# Reading a nanobody interface with a DUF1508 domain-containing protein

The starting design is a 122-residue nanobody (VHH) that meets its target, a DUF1508 domain-containing protein, with all three CDR loops. All structures and binding effects described here are computed; none comes from measurement.

Target sequence: MGKFAIKPTNDGKYMFNLIANNNQVICTSQTYTSVANCKVGAESVRKNCAVDVEDQTVEGYEVLKNPKYEMYTDAGGKYRFRLKASNGEIVAASQAYADKASCLKGIRSIGSHAPDAEIVVIEPEE

Starting nanobody: QVQLQESGGGSVQAGGSLTLSCAASGYTEGISLYGWFRQAPGKENEGVAAIDVFDGSPTYADSVKGRFTISRDNAKDTVYLRMNSLKPEDTAIYYCASQNMFGGDPGKYDYWGQGTQVTVSS

Predicted starting complex, target first:
């Protein structure tokens, strides 16, 4: 289906991308100090990918409890989402979308890819 | 955990050109948006230009449209502001800023550089 691709970051930590079958990056993780912790982060996305969306673009929106997706408008006026785990950690974040419908499709894409996505570890060269 | 370093500031005569650079380091994979801001003495900080990391789309303040161009070198984590047809009112300290996908406040710039002075004499 898709893949959780774990790779090193410029600051010597690790992150993953959830990649669709067409090689498009659906979402990106925060950094983790180890590959093991990065795998735990990927499993958290798998566990939490079917939760409700808090639409923060609506005035007076209802605050949902974690875990949840948060959909918001970025500083450039485009739509993005974050996935928060039960402890409030942001385990995944999206690229920008031009409209809300596309952003919601991105969230649904996590739900269709994450459950069966294989975790692939790309180790840095020594 | 992003550090931003501006360079390329200096003095130029009205009508001249300068190009500012902003080198990003640290967790640059988390950056979603870069912005250039400026602050003239006694004035509030104002947004000048911004560029989206994923689709490369730029935005500009009305005061600089047609004169300034923001661009990004993805391979080097570097953002540029090419400033043409400079006017004395463009004199300011110019700051590079970035929004991180994992920043605390959605819609705000999380990291800022130290600033570089641009002075345009008439």

Numbering runs sequentially along each chain and follows no antibody scheme.

In CDR1, the binder's Tyr27, Thr28 and Glu29 gather around the target's Thr9 and Asn10, while its Leu33 touches target Ala75. CDR2 meets a charged patch, with binder Asp52 and Asp55 forming salt bridges to target Arg80 and Lys78, respectively. In CDR3, the binder's Gln99 hydrogen-bonds to the backbone of target Ala75, and the stretch from Met101 to Pro106 lies across a surface that includes the target's Ile90, Ala93, Arg82 and Tyr72.

Each step makes one mutation in the template, meaning the best design so far, and is compared with it.

## Step 1: F102L

The F102L form of the binder is predicted to grip the target less tightly. In the template, Phe102 of CDR3 rests against the target's Ser29, Gln30, Ile90, Ala92 and Ala93. With leucine, the complex cannot be modelled reliably. Leucine is also hydrophobic, so the likely inference is that this site needs the size or flat face of the ring.

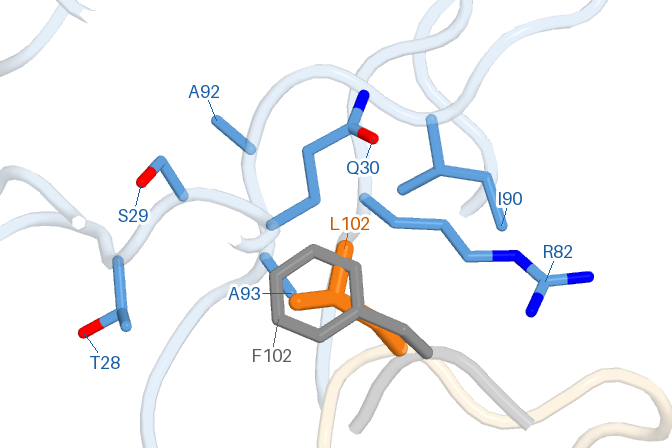
Binder mutation F102L near target Ser29, Gln30, Ile90 and Ala93, with the old side chain in gray, the new one in orange and target residues in blue. Only one of the repeated predictions is pictured each time, with dashes for its possible hydrogen bonds; the text follows the consensus of the predictions, so the two can differ.

## Step 2: G107T

The G107T variant is expected to keep the affinity of the template. Gly107 in CDR3 only grazes the target from Tyr72 to Ala75, and threonine brushes much the same stretch. The hydrogen bond from binder Gln99 to target Ala75 disappears without evident cost. There seems to be room for a small branched side chain, but little for it to gain.

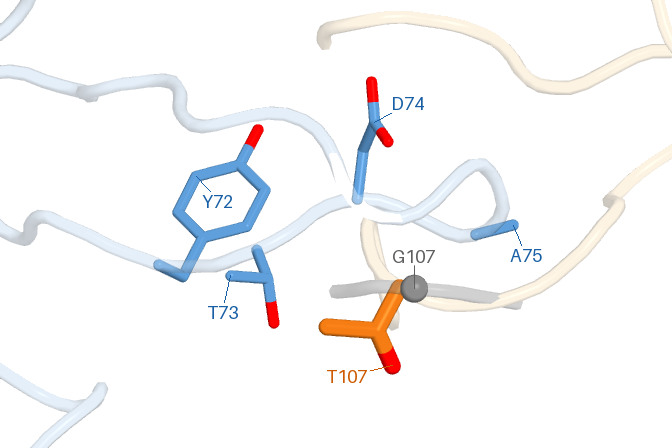
G107T beside target Tyr72, Thr73, Asp74 and Ala75.

## Step 3: S57A

Relative to the template, S57A leaves the modelled association about the same. The hydroxyl of Ser57 in CDR2 hydrogen-bonds to target Lys78, which alanine can only brush. The bond is probably worth little because water can replace it and binder Asp55 already pairs with that lysine.

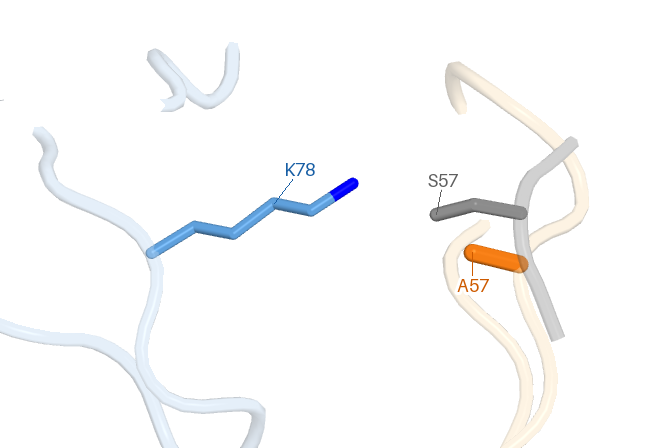
S57A and target Lys78.

## Step 4: S32I

The S32I variant is computed to be about as good a binder as the template. Ser32 in CDR1 hardly reaches target Arg80, whereas the larger isoleucine settles against it. Meanwhile, binder Phe54 loses contact with target Gln95. The two changes may offset each other, or both may be minor.

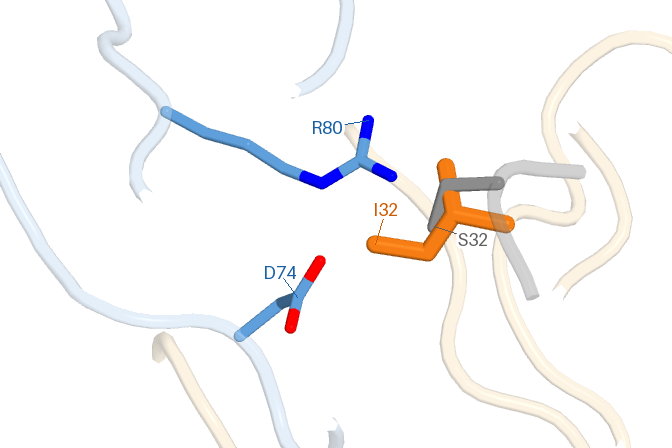
S32I with target Asp74 and Arg80.

## Step 5: P106G

The P106G form is predicted to hold the target less tightly. Pro106 in CDR3 lies against target Tyr72, a favorable pairing of proline with an aromatic ring. The glycine variant yields no trustworthy placement on the target. Glycine removes the contact surface and frees a backbone that proline restrains, and either effect could be responsible.

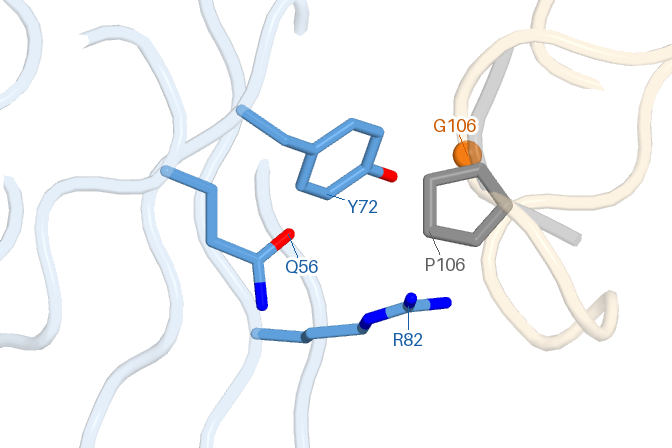
P106G with target Gln56, Tyr72 and Arg82.

## Step 6: D52N

The D52N variant should retain the template's predicted affinity. Asp52 in CDR2 forms a salt bridge with target Arg80 but also sits near the negative target Asp74. Neutral asparagine gives up both the attraction and the repulsion, keeping only slight contacts there. The two effects plausibly cancel, which shows why a salt bridge must be judged along with its neighbors.

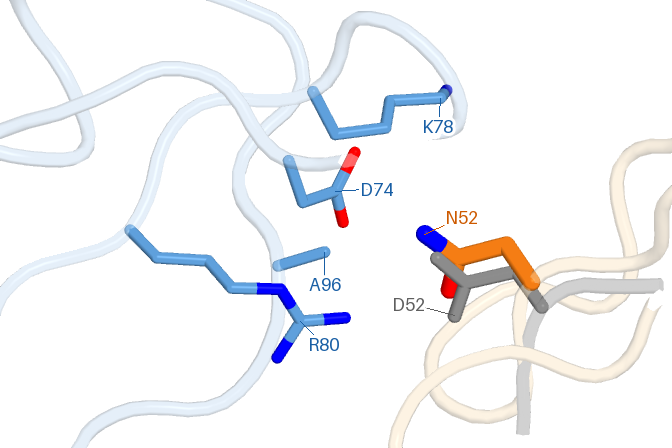
D52N among target Asp74, Lys78, Arg80 and Ala96.

## Step 7: G103D

Compared with the template, G103D makes no clear difference to the computed association. Gly103 in CDR3 uses its backbone to hydrogen-bond with target Arg82. Aspartate might seem a natural partner for that arginine, yet it makes no consistent contact with the target. The backbone bond appears dispensable here, and no salt bridge takes its place.

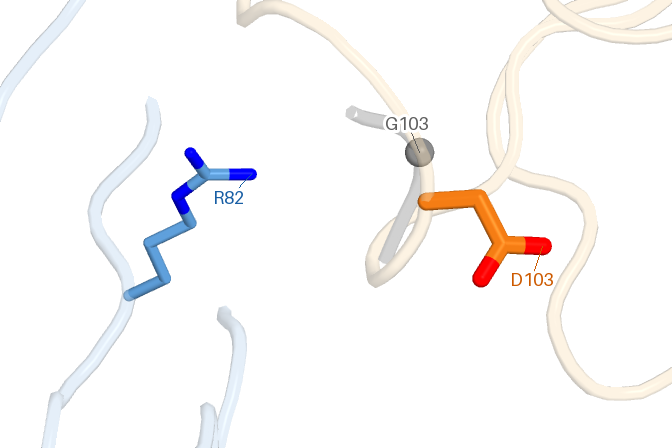
G103D and target Arg82.

## Step 8: Y109W

The Y109W variant is predicted to bind about as well as the template. Tyr109 in CDR3 leans on target Ala75, and tryptophan does the same, while binder Leu33 picks up contact with target Asp74. An alanine offers little surface, so a larger ring presumably has nothing more to cover.

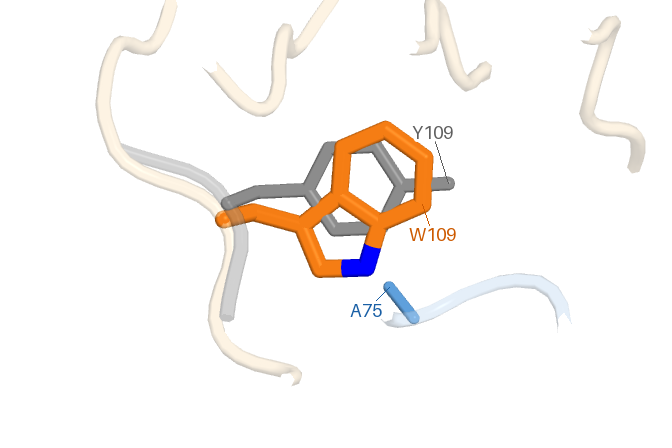
Y109W beside target Ala75.

## Step 9: F102D

The F102D form has a looser predicted grip on the target. The binder's ring again leaves the patch around target Ile90 and Ala93, and again no dependable complex emerges. Aspartate brings a charge that is costly to bury against nonpolar groups. Since leucine also fares worse, though, the simplest shared explanation is loss of the large aromatic surface.

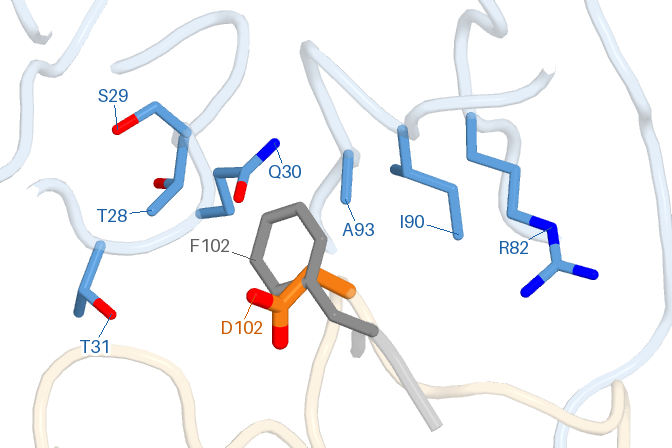
F102D near target Ser29, Gln30, Ile90 and Ala93.

## Step 10: G26T

The G26T variant is expected to match the template in affinity. Gly26 in CDR1 skims target Asn10 and Asp11, while threonine has no lasting contact. Binder Tyr27 loses target Thr9 and Thr31, and binder Thr28 loses its hydrogen bond to target Asn10. In exchange, binder Leu33 reaches target Asp74, and the backbone of binder Gly104 bonds to target Arg82. Contacts seem to be redistributed without net benefit.

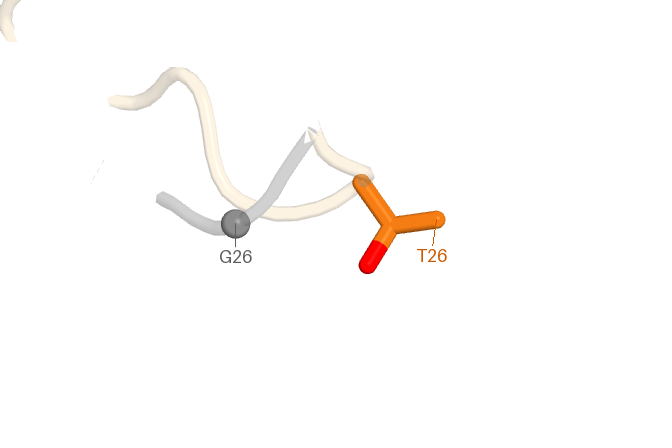
G26T, with the old binder laid onto the new pose and no target residue close enough to draw.

## Step 11: E29D

Relative to the template, E29D scarcely alters the predicted association. Glu29 in CDR1 lies against target Thr9 and Asn10 and hydrogen-bonds to the backbone of the latter. The shorter aspartate loses these contacts and sits near the like charge of target Asp11, and binder Tyr27 also parts from target Thr9. The contacts look poorer and do not explain the unchanged outcome.

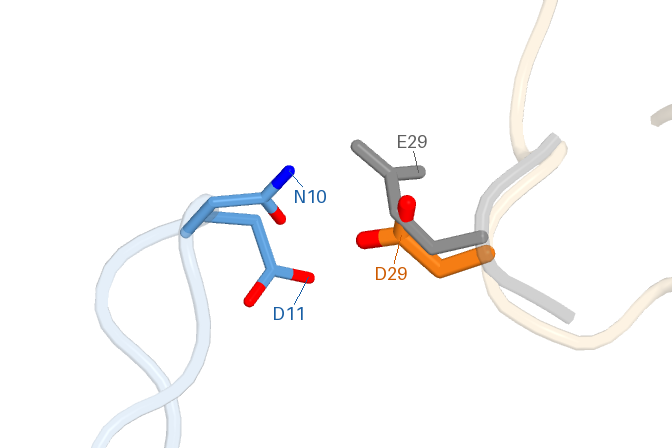
E29D near target Asn10 and Asp11, with the old binder laid onto the new pose.

## Step 12: G26L

The G26L variant is modelled as an equally good binder, or nearly so. Where the binder's glycine skims target Asn10 and Asp11, leucine just grazes Asn10. Backbone hydrogen bonds appear from binder Tyr27 to target Asn10 and from binder Ser32 to target Arg80, while the bond from binder Gln99 to target Ala75 is lost. Together with threonine, this suggests that position 26 is a permissive edge of the interface.

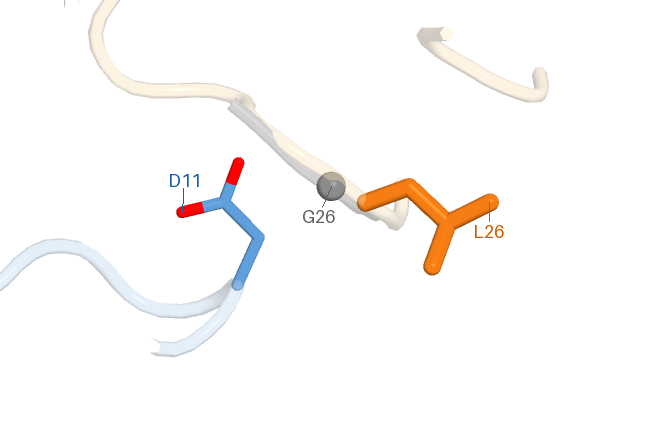
G26L and target Asp11.

## Step 13: Q99E

The Q99E form is predicted to grip the target more tightly. Gln99 in CDR3 hydrogen-bonds to the backbone of target Ala75. Glutamate keeps that bond and adds close contact with target Asp74, although this brings like charges together. A carboxylate is a strong acceptor for a backbone NH, so a firmer bond and closer fit may outweigh the repulsion, but the contacts alone do not settle the cause. Q99E is carried forward into the template.

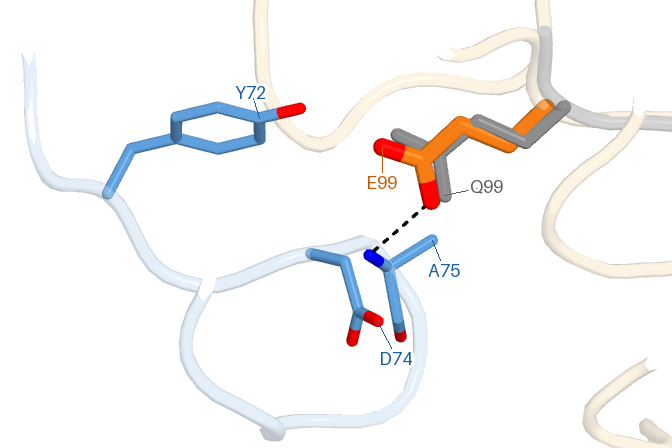
Q99E with target Tyr72, Asp74 and Ala75.

## Step 14: D105R

The D105R variant is expected to keep the affinity of the new template. Asp105 in CDR3 has only a glancing contact with target Arg82, and arginine finds no regular partner. Elsewhere, binder Tyr27 gains contact with target Gln30. Tolerance of a charge reversal suggests that side chain 105 mostly faces solvent.

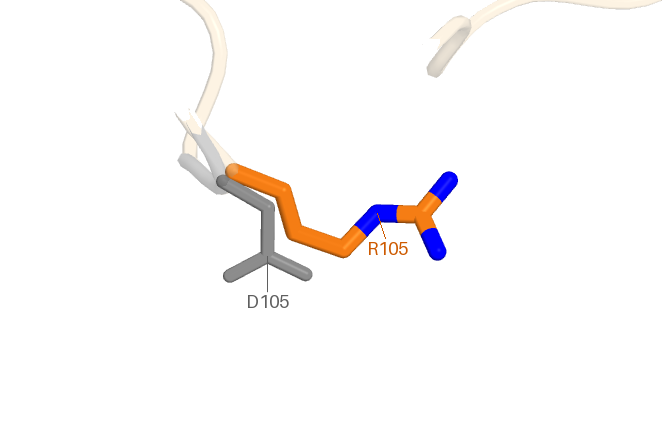
D105R, with no target residue close enough to draw.

## Step 15: L33R

Against the template, L33R leaves the computed association essentially unchanged. Leu33 in CDR1 touches target Asp74 and Ala75 in the current template. Arginine lies along target Ala75 and Gly76 instead, forming no salt bridge with Asp74. Binder Tyr27 gains target Gln30 and binder Glu99 fits closer to target Ala75, but binder Pro106 loses a contact with target Arg82. Arginine's aliphatic stem may simply stand in for leucine.

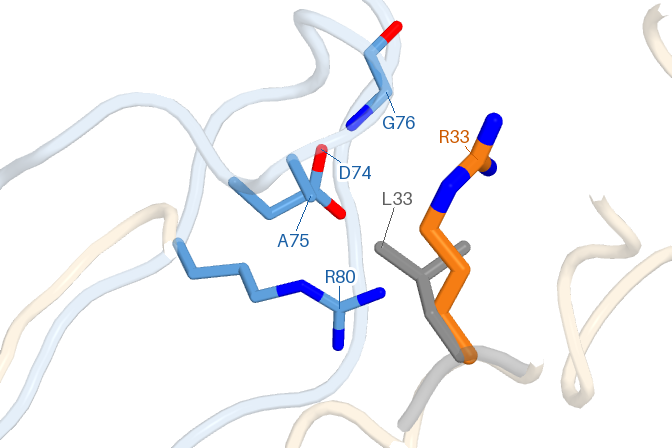
L33R with target Asp74, Ala75, Gly76 and Arg80.

## Step 16: Y27F

The Y27F variant is predicted to be a better binder than the template. Tyr27 in CDR1 rests on target Thr9 and Thr31 and hydrogen-bonds to the backbone of target Ser29. Phenylalanine gives up that bond, keeps both threonines and adds target Gln30.

The Gln30 contact also appears in steps 14 and 15 without benefit, so it is unlikely to be the whole reason. Perhaps the hydroxyl costs more to strip of water than its bond returns, or the ring sits better without it. Y27F joins Q99E in the template.

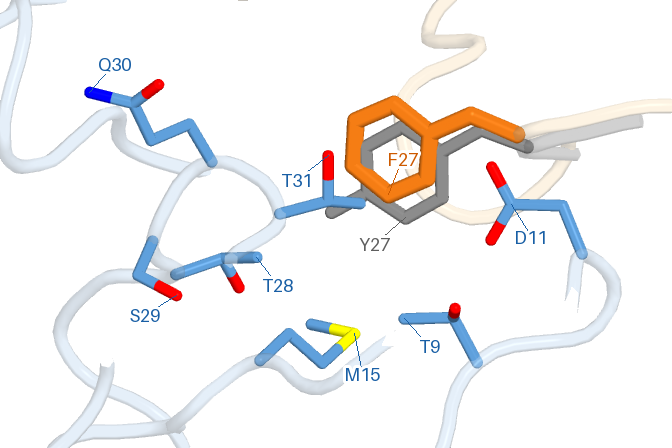
Y27F among target Thr9, Met15, Ser29, Gln30 and Thr31.

## Step 17: G30S

The G30S form is predicted to grip the target about as tightly as the template. Neither glycine nor serine at this CDR1 position stays in contact with the target, and binder Leu33 lets go of target Asp74 at no apparent cost. The loop seems able to accept a small side chain here.

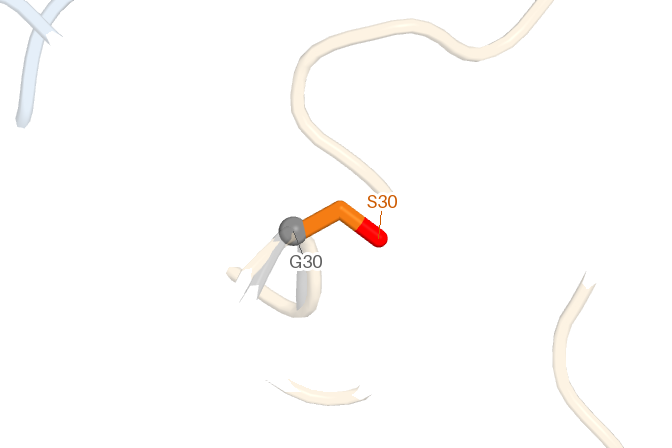
G30S, with no target residue near enough to show.

## Step 18: G103W

The G103W variant is expected to lose affinity for the target. The backbone hydrogen bond from binder Gly103 to target Arg82 disappears, and tryptophan merely grazes target Thr31. Aspartate loses the same bond without penalty in step 7, albeit in an earlier template. Bulk is therefore the likelier problem, perhaps because it disturbs the loop next to binder Phe102.

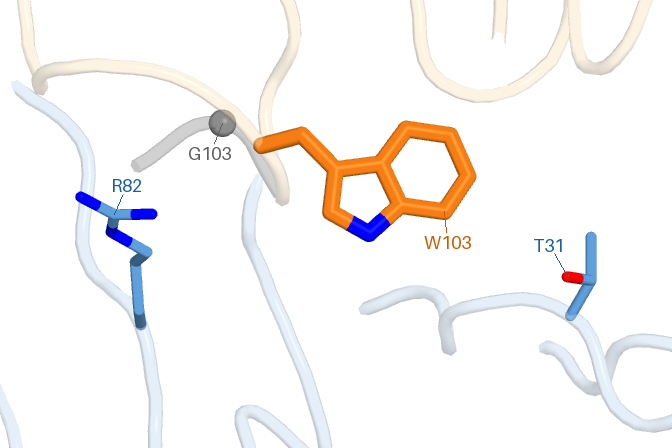
G103W with target Thr31 and Arg82.

## The resulting design

The best design overall carries Y27F and Q99E. Its predicted binding is far better than that of the starting nanobody, though confidence in the modelled interface is only moderate.

Final sequence: QVQLQESGGGSVQAGGSLTLSCAASGFTEGISLYGWFRQAPGKENEGVAAIDVFDGSPTYADSVKGRFTISRDNAKDTVYLRMNSLKPEDTAIYYCASENMFGGDPGKYDYWGQGTQVTVSS

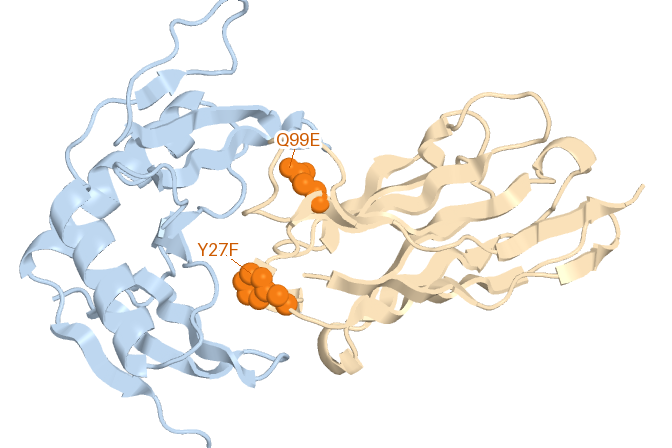
The whole final complex, with the target in pale blue, the binder in pale orange and the side chains that differ from the start as orange spheres.

## What this target wants from a binder

The predictions favor a binder anchored by CDR3. They call for phenylalanine at position 102, against the target's Ser29, Gln30, Ile90 and Ala93, and proline at 106, against its Tyr72 and Arg82. Glutamate is preferred to glutamine at binder position 99, where it bonds to the backbone of target Ala75 despite the nearby Asp74. In CDR1, phenylalanine is preferred to tyrosine at 27, on the surface formed by target Thr9, Gln30 and Thr31.

The acidic CDR2 residues complement target Lys78 and Arg80, although binder position 52 also accepts asparagine and position 55 is untested. Binder positions 26, 29, 30, 32, 33, 57, 105, 107 and 109 tolerate the replacements tried, with no clear gain.

The changes to avoid, according to the predictions, are a smaller nonaromatic side chain at binder position 102, glycine at 106 and a residue as bulky as tryptophan at 103.